Mutating a minibinder against human C11orf68

An arginine on a helix of the target, human UPF0696 protein C11orf68, sat within the binding site, with a leucine beside it and the target's C-terminal strand nearby. The binder was an 80-residue miniprotein. Every structure below, and every gain, loss or tie, was estimated by computation rather than measured.

Target sequence: EDGFTAEHLAAEAMAADMDPWLVFDARTTPATELDAWLAKYPPSQVTRYGDPGSPNSEPVGWIAVYGQGYSPNSGDVQGLQAAWEALQTSGRPITPGTLRQLAITHHVLSGKWLMHLAPGFKLDHAWAGIARAVVEGQLQVAKVSPRAKEGGRQVICVYTDDFTDRLGVLEADSAIRAAGIKCLLTYKPDVYTYLGIYRANRWHLCPTLYESRFQLGGSARGSRVLDRANNVELT

Starting binder: SETIEVTVTEETSPEEVAEEIVKALEEGAEKVRLTAYGREAIERALEAIIIVAKRLGYRITVTIEREDGKYIITISLEKE

Predicted starting complex, target first:
Amino acid sequence: EDGFTAEHLAAEAMAADMDPWLVFDARTTPATELDAWLAKYPPSQVTRYGDPGSPNSEPVGWIAVYGQGYSPNSGDVQGLQAAWEALQTSGRPITPGTLRQLAITHHVLSGKWLMHLAPGFKLDHAWAGIARAVVEGQLQVAKVSPRAKEGGRQVICVYTDDFTDRLGVLEADSAIRAAGIKCLLTYKPDVYTYLGIYRANRWHLCPTLYESRFQLGGSARGSRVLDRANNVELT
Amino acid sequence: SETIEVTVTEETSPEEVAEEIVKALEEGAEKVRLTAYGREAIERALEAIIIVAKRLGYRITVTIEREDGKYIITISLEKE
């Protein structure tokens, strides 16, 4: 369909990961400084490459907030990738259970709730609510993309440490809703990202495990979460 | 209308709970209510629900509530 486009997108994603990040790290920065930092670096104004009039003069790959309890652990990503290559040549079936077991074996268990918002007040407000939830300990770590040149939608990623911990994933959804977020959320394990498995893939795997929809007044949780692979809806 | 109660513990087999739930629903139960204490029991209950959904072959809706330090999971059948 567009192999050149896919390679271009992959290269841009790698570049963002490698460029400097703007980070508020609650492990080393007092919580009282958060509001000033949010005001200085609203994601709708921080530009990817440091455009004139931006708060940043240098490229920014991501804007992130690390919680007090955040402990980075990507797991054995290289071992995961090697095992994935071996599996593909083995002739064995590749199923969602296969990916789950690879993730467990190599301790690549993180995942993230994703939301996509246009630049502007709604995005900046949502990010501020998420950032406060991270600093207050209801969430562990989040990042938001900077503004792209053409003003496309930006993404907020809210991480959980174990996608196989269904309750933990649901608790993160609840914390996001408690921060006032009403948009659609989707959940993707990092194992799919590290292996380059996107929505259009030859194994027909679905990298999105859950969808969360805001639900006013109908649920103690404040949302309706669909496990699409298993066709179970949680409220 | 009949509600079947199932207690899930850290030692409970999700497969066995799922069989109990499917049997109850086939016998006409309108609701199944699982009670689980603690994170591991809750995970086992959720795993059992996934097995039930696969056996039934249609979407099921689960309400998750917390009461006095325990979780109550209610399975409701949806027609269409």
């Amino acid at each position: 369909e567009d192999g050149f486009t896919a390679e271009h997108l992959a290269a841009e994603a790698m570049a963002a990961d490698m460029d400097p990040w703007l980070v508020f790290d609650a492990r080393t920065t007092p919580a009282t400084e958060l509001d000033a930092w949010l005001a200085k670096y609203p994601p709708s104004q921080v530009t990817r490459y440091g455009d004139p009039g931006s708060p940043n003069s240098e490229p920014v790959g991501w804007i992130a907030v690390y919680g007090q309890g955040y402990s980075p652990n990507s797991g054995d990503v290289q071992g995961l990738q090697a095992a994935w290559e071996a599996l593909q040549t083995s002739g064995r079936p590749i199923t969602p259970g296969t990916l789950r077991q690879l993730a467990i074996t190599h301790h690549v268990l993180s995942g993230k709730w994703l939301m996509h918002l246009a630049p502007g007040f709604k995005l900046d407000h949502a990010w501020a609510g998420i950032a406060r939830a991270v600093v207050e300990g209801q969430l562990q770590v989040a990042k938001v993309s900077p503004r792209a040149k053409e003003g496309g939608r930006q993404v907020i990623c809210v991480y959980t440490d174990d996608f196989t911990d269904r309750l933990g994933v649901l608790e993160a959804d609840s914390a996001i809703r408690a921060a006032g977020i009403k948009c659609l959320l989707t959940y993707k394990p990092d194992v799919y990202t590290y292996l380059g498995i996107y929505r259009a893939n030859r194994w027909h795997l679905c990298p999105t495990l859950y969808e969360s929809r805001f639900q006013l007044g109908g649920s103690a949780r404040g949302s309706r979460v669909l496990d699409r692979a298993n066709n179970v809806e949680l409220t | 209308s009949e509600t079947i109660e199932v207690t899930v513990t850290e030692e409970t087999s999700p497969e066995e709970v799922a069989e109990e739930i499917v049997k109850a629903l086939e016998e006409g139960a309108e609701k199944v209510r699982l009670t689980a204490y603690g994170r591991e029991a809750i995970e086992r209950a959720l795993e059992a629900i996934i097995i039930v959904a696969k056996r039934l072959g249609y979407r099921i809706t689960v309400t998750i509530e917390r009461e006095d330090g325990k979780y109550i999971i209610t399975i409701s059948l949806e027609k269409e």

In the starting model, binder helix 2 met that arginine, R166, with E43, L46 and I50, while binder R39, I42 and Y71 rested against target L167. Binder strand 3 paired with the target's terminal strand, through backbone hydrogen bonds from I60, V62 and I64 to target N231, E233 and T235. Each trial was built on the best design so far, called the template.

Trial 1. Benchmarked against the template, the Y58Q variant ranked lower for predicted binding. Tyrosine and glutamine alike only grazed target N231 from this binder loop. The changes appeared elsewhere: despite some new contacts, binder E43 lost its salt bridge to target R166, and L46 and I50 came away from the same arginine. That may account for the decline, though the local contacts did not explain it. The mutation was dropped.

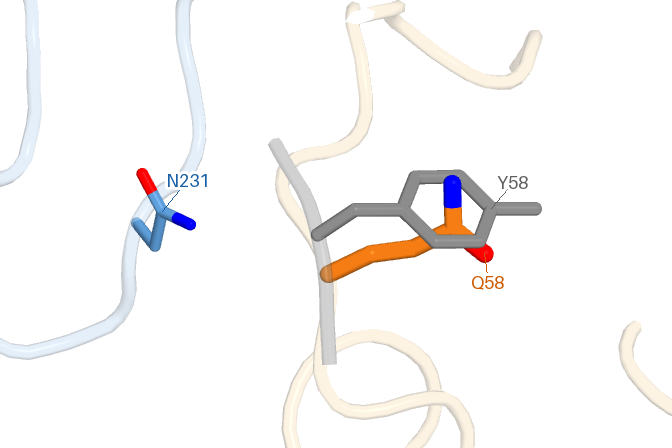
Y58Q beside target N231, with the old side chain in gray, the new one in orange and the target in blue. The close-ups each come from a single predicted structure, whose polar contacts are dashed; some don't hold up in repeat predictions, and the text doesn't count them.

Trial 2. When it came to R66K, Y71V and I73Y, modelled binding got far worse. Of these positions on strands 3 and 4, only Y71 had touched the target steadily, lying against L167. The variant could not be placed reliably, so its contacts were unknown. Losing the aromatic cover on that leucine was a plausible cause, but was not isolated. The template stayed.

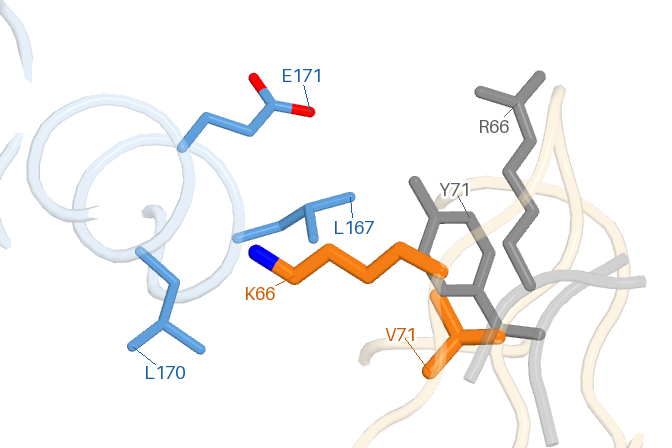
R66K and Y71V with target L167, L170 and E171.

Trial 3. R66K, Y71T and I73Y on the binder: predicted binding sharply down versus the template. K66 reached target L167, but the small, polar T71 gave up the tyrosine's contact there, and Y73 found no steady partner. Binder R39 also lost its hold on target L167 and E171. The lysine apparently could not make up for these losses, and the set was discarded.

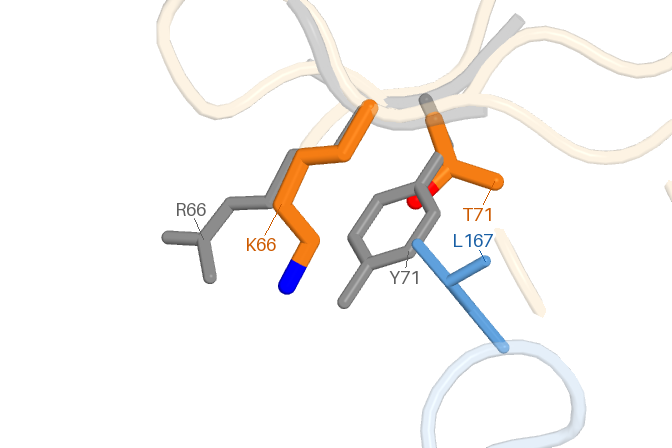
Y71T and R66K near target L167, with the old binder laid onto the new pose.

Trial 4. Set against the template, the R66K and Y71T variant ranked far lower for computed binding. No dependable bound arrangement emerged, so a large drop did not require I73Y. This template may have relied on Y71 covering target L167, although R66K had accompanied each replacement of the tyrosine. Neither mutation was kept.

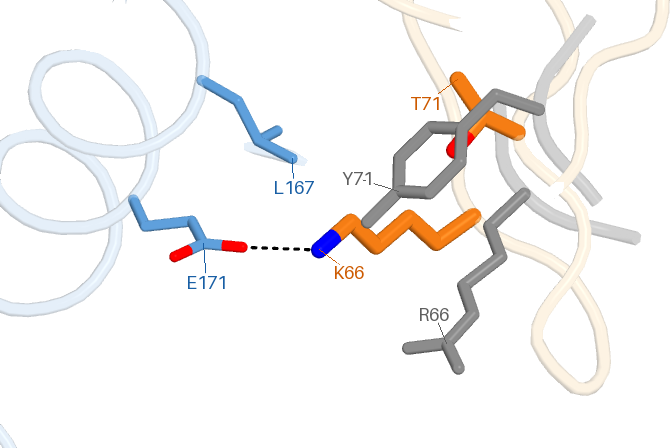
Y71T and R66K with target L167 and E171.

Trial 5. With L46W, predicted binding got far better. The leucine on helix 2 had touched only target R166, whereas tryptophan reached V232 and L234 as well. Its broad ring probably filled the space between the target's helix and strand, lying against the arginine while covering nonpolar side chains. The binder shifted, and its R39 traded target D165, L167 and E171 for packing against I104, a salt bridge with D162 and a hydrogen bond to T164. This variant became the template.

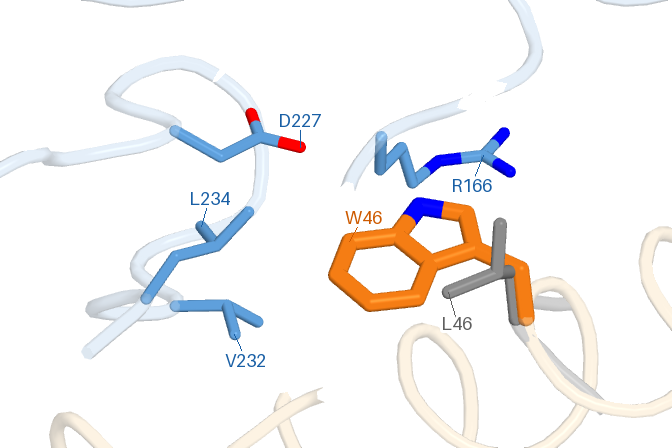
L46W with target R166, D227, V232 and L234, the old binder superimposed on the new pose.

Trial 6. V52A, Y71T and I73Y on the binder: computed binding up versus the template. Position 52 on helix 2 had no steady contact before or after. T71 surrendered the tyrosine's packing against target L167 and its hydrogen bonds to D165 and the nearby backbone. However, Y73 hydrogen-bonded to target R166, which an isoleucine side chain cannot do, and binder I64 settled against R166 and L234. The shifted pose may have made Y71 dispensable, though this set also differed from trial 3 in keeping R66 and adding V52A. All three mutations were carried forward.

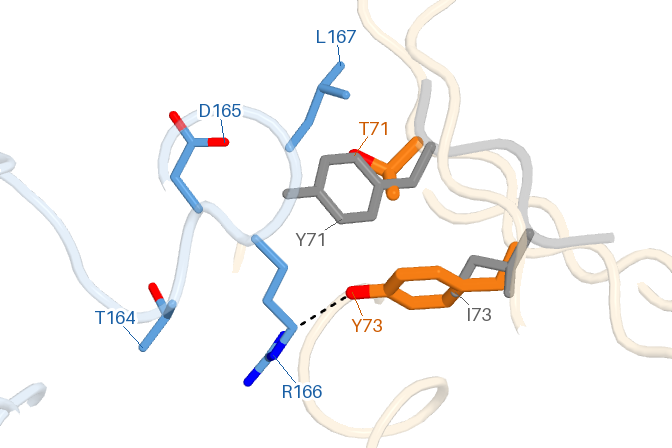
Y71T and I73Y with target T164, D165, R166 and L167.

Trial 7. Benchmarked against the template, the T61V and R66K variant probably ranked lower for predicted binding. On strand 3, position 61 only brushed target E233 and T235 with either side chain. K66 still lay against target L167 but lacked the salt bridge that R66 now made with D165. The uncertain decline could not be assigned to either mutation, and both were left out.

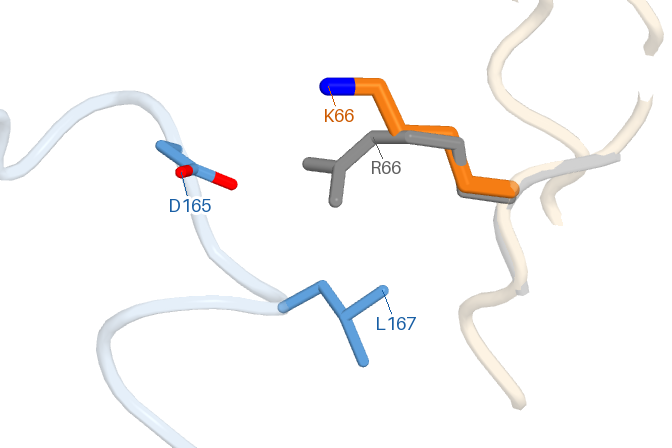
R66K beside target D165 and L167.

Trial 8. As for Y58H and T63V, modelled binding stayed about where it was. Loop position 58 remained at the fringe of target N231, as did strand position 63 at T235, which may explain the tolerance. Binder R39 lost contact with target I104, and binder E78 its salt bridge with R224, at no evident net cost. The template was unchanged.

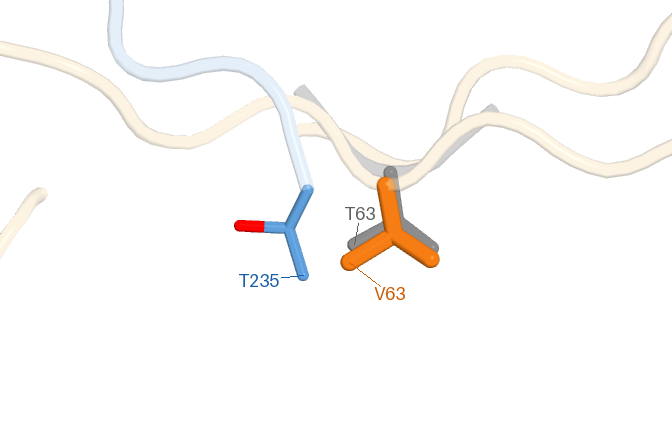
T63V next to target T235.

Trial 9. R66K and T71L on the binder: predicted binding flat versus the template. The lysine lost the salt bridge to target D165 and only skimmed L167. Leucine at 71, like threonine, made no steady contact, so its extra nonpolar surface seemed to go unused. Neither was adopted.

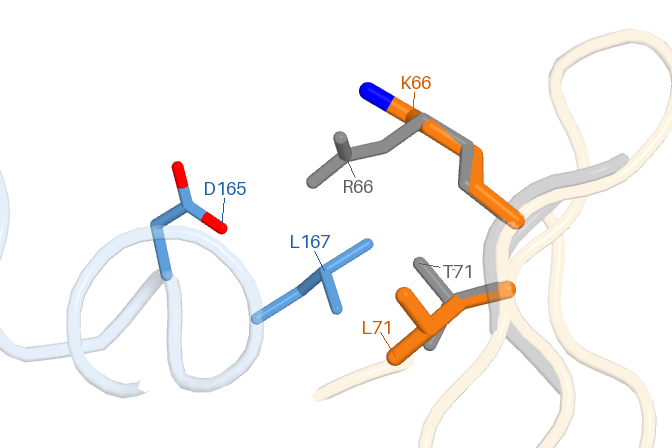
R66K and T71L with target D165 and L167.

Trial 10. Compared with the template, R66K alone ranked about equally for computed binding. Again the bridge to target D165 disappeared and contact with L167 faded. That ion pair therefore seemed worth little in this template, perhaps because water competes well for surface charges. R66 stayed.

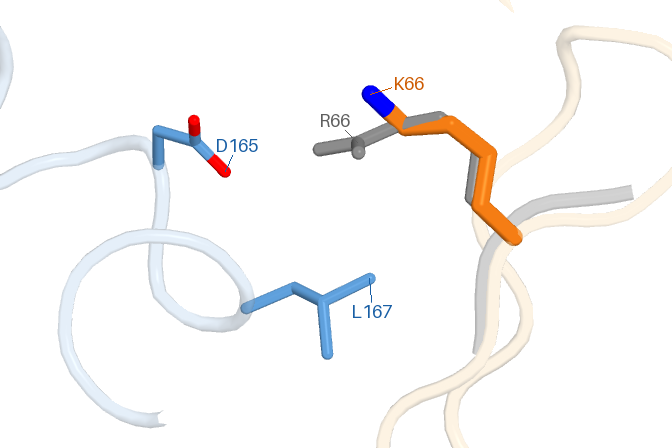
R66K with target D165 and L167.

Trial 11. When it came to K54H, Y58H and T61V, predicted binding got slightly better. On helix 2, H54 hydrogen-bonded to target N230, which the lysine had scarcely reached. V61 packed against target E233 more closely than threonine had, while H58 stayed marginal at N231. The hydrogen bond was a plausible source of the gain, since the other two mutations had appeared in sets that brought none, but K54H was not tested alone. All three entered the template.

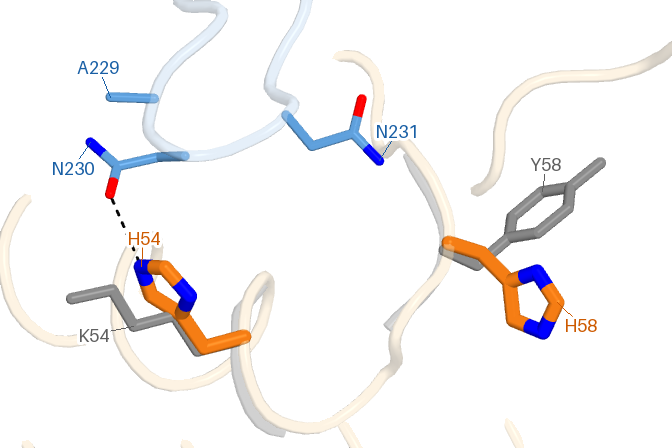
K54H and Y58H with target A229, N230 and N231.

Trial 12. A53L on the binder: modelled binding far down versus the template. The alanine on helix 2 had sat at the edge of target N230 and V232. Leucine made contact with V232, but binder H54 lost its bond to N230 and binder R59 left target L226. The larger side chain probably wedged this end of the interface apart. Alanine was retained.

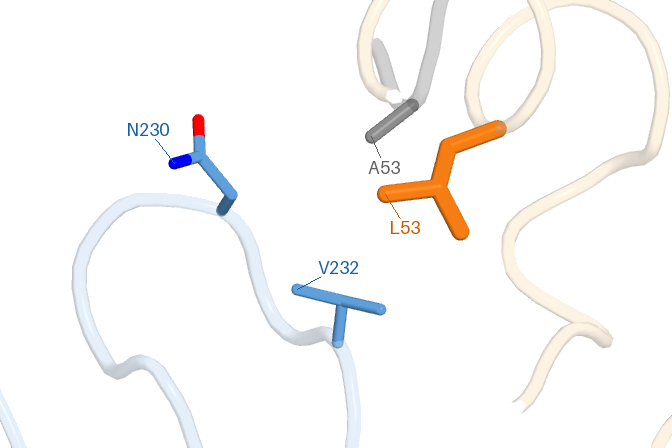
A53L near target N230 and V232.

Trial 13. Against the template, the E20R, H54K and E78K variant ranked lower for predicted binding. Position 20 on helix 1 had no steady contact either way. In a loop, K78 turned a like-charge approach to target E233 into a salt bridge, but forfeited the one with R224. K54 lost the hydrogen bond to target N230, and binder R59 lost its packing against L226 and its bond to N231. Those losses may have outweighed the new ion pair, and the set was rejected.

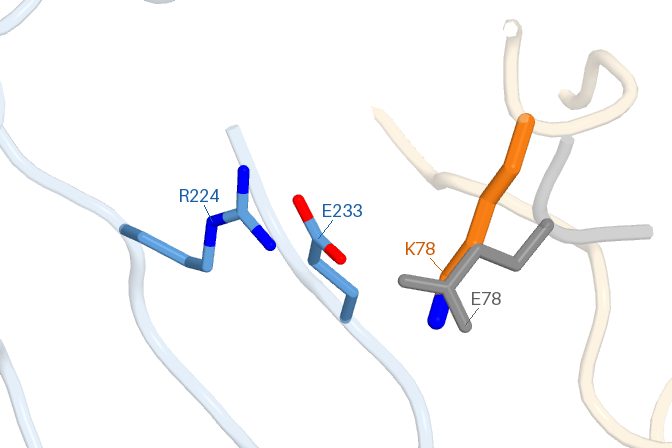
E78K with target R224 and E233.

Trial 14. With R39Q, computed binding stayed roughly level. Glutamine on helix 2 preserved the packing against target I104 and the hydrogen bond to T164, without the salt bridge to D162. A long polar side chain thus seemed sufficient, even uncharged. The template kept R39.

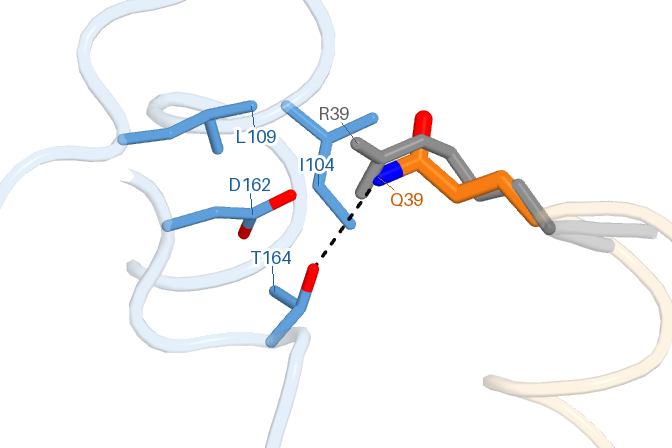
R39Q among target I104, L109, D162 and T164.

The best design was that of trial 11, carrying L46W, V52A, K54H, Y58H, T61V, Y71T and I73Y. It ranked far above the start for predicted binding, and its interface was modelled with confidence.

Final binder: SETIEVTVTEETSPEEVAEEIVKALEEGAEKVRLTAYGREAIERAWEAIIIAAHRLGHRIVVTIEREDGKTIYTISLEKE

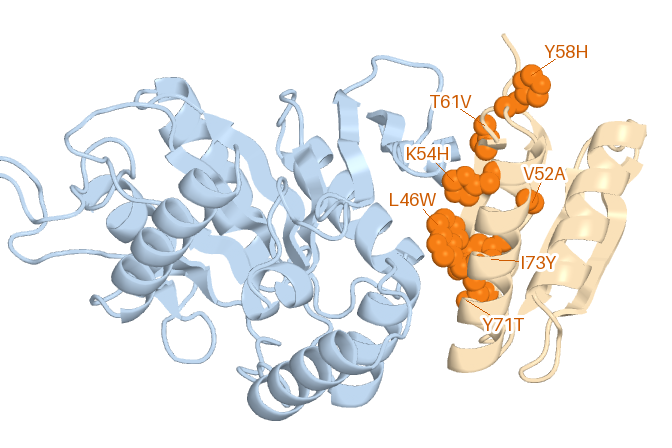
The final complex, with the target in pale blue, the binder in pale orange and side chains that differ from the start as orange spheres.

Overall, the predictions favored a binder that paired its backbone at I60, V62 and I64 with the target's terminal strand and surrounded target R166. The clearest gain came from a large aromatic residue at binder position 46, spanning target R166 and L234. An acid at 43, a nonpolar side chain at 64 and a hydrogen-bonding tyrosine at 73 completed the arginine's surroundings, though none was tested alone. Near target N230 and N231, the models favored a small residue at 53 and, more tentatively, histidine at 54 and a ring at 58. The salt bridges from binder positions 39 and 66 appeared individually expendable in the later templates. The predictions argued against bulk at 53, glutamine at 58, and replacing Y71 together with R66 in a binder lacking W46.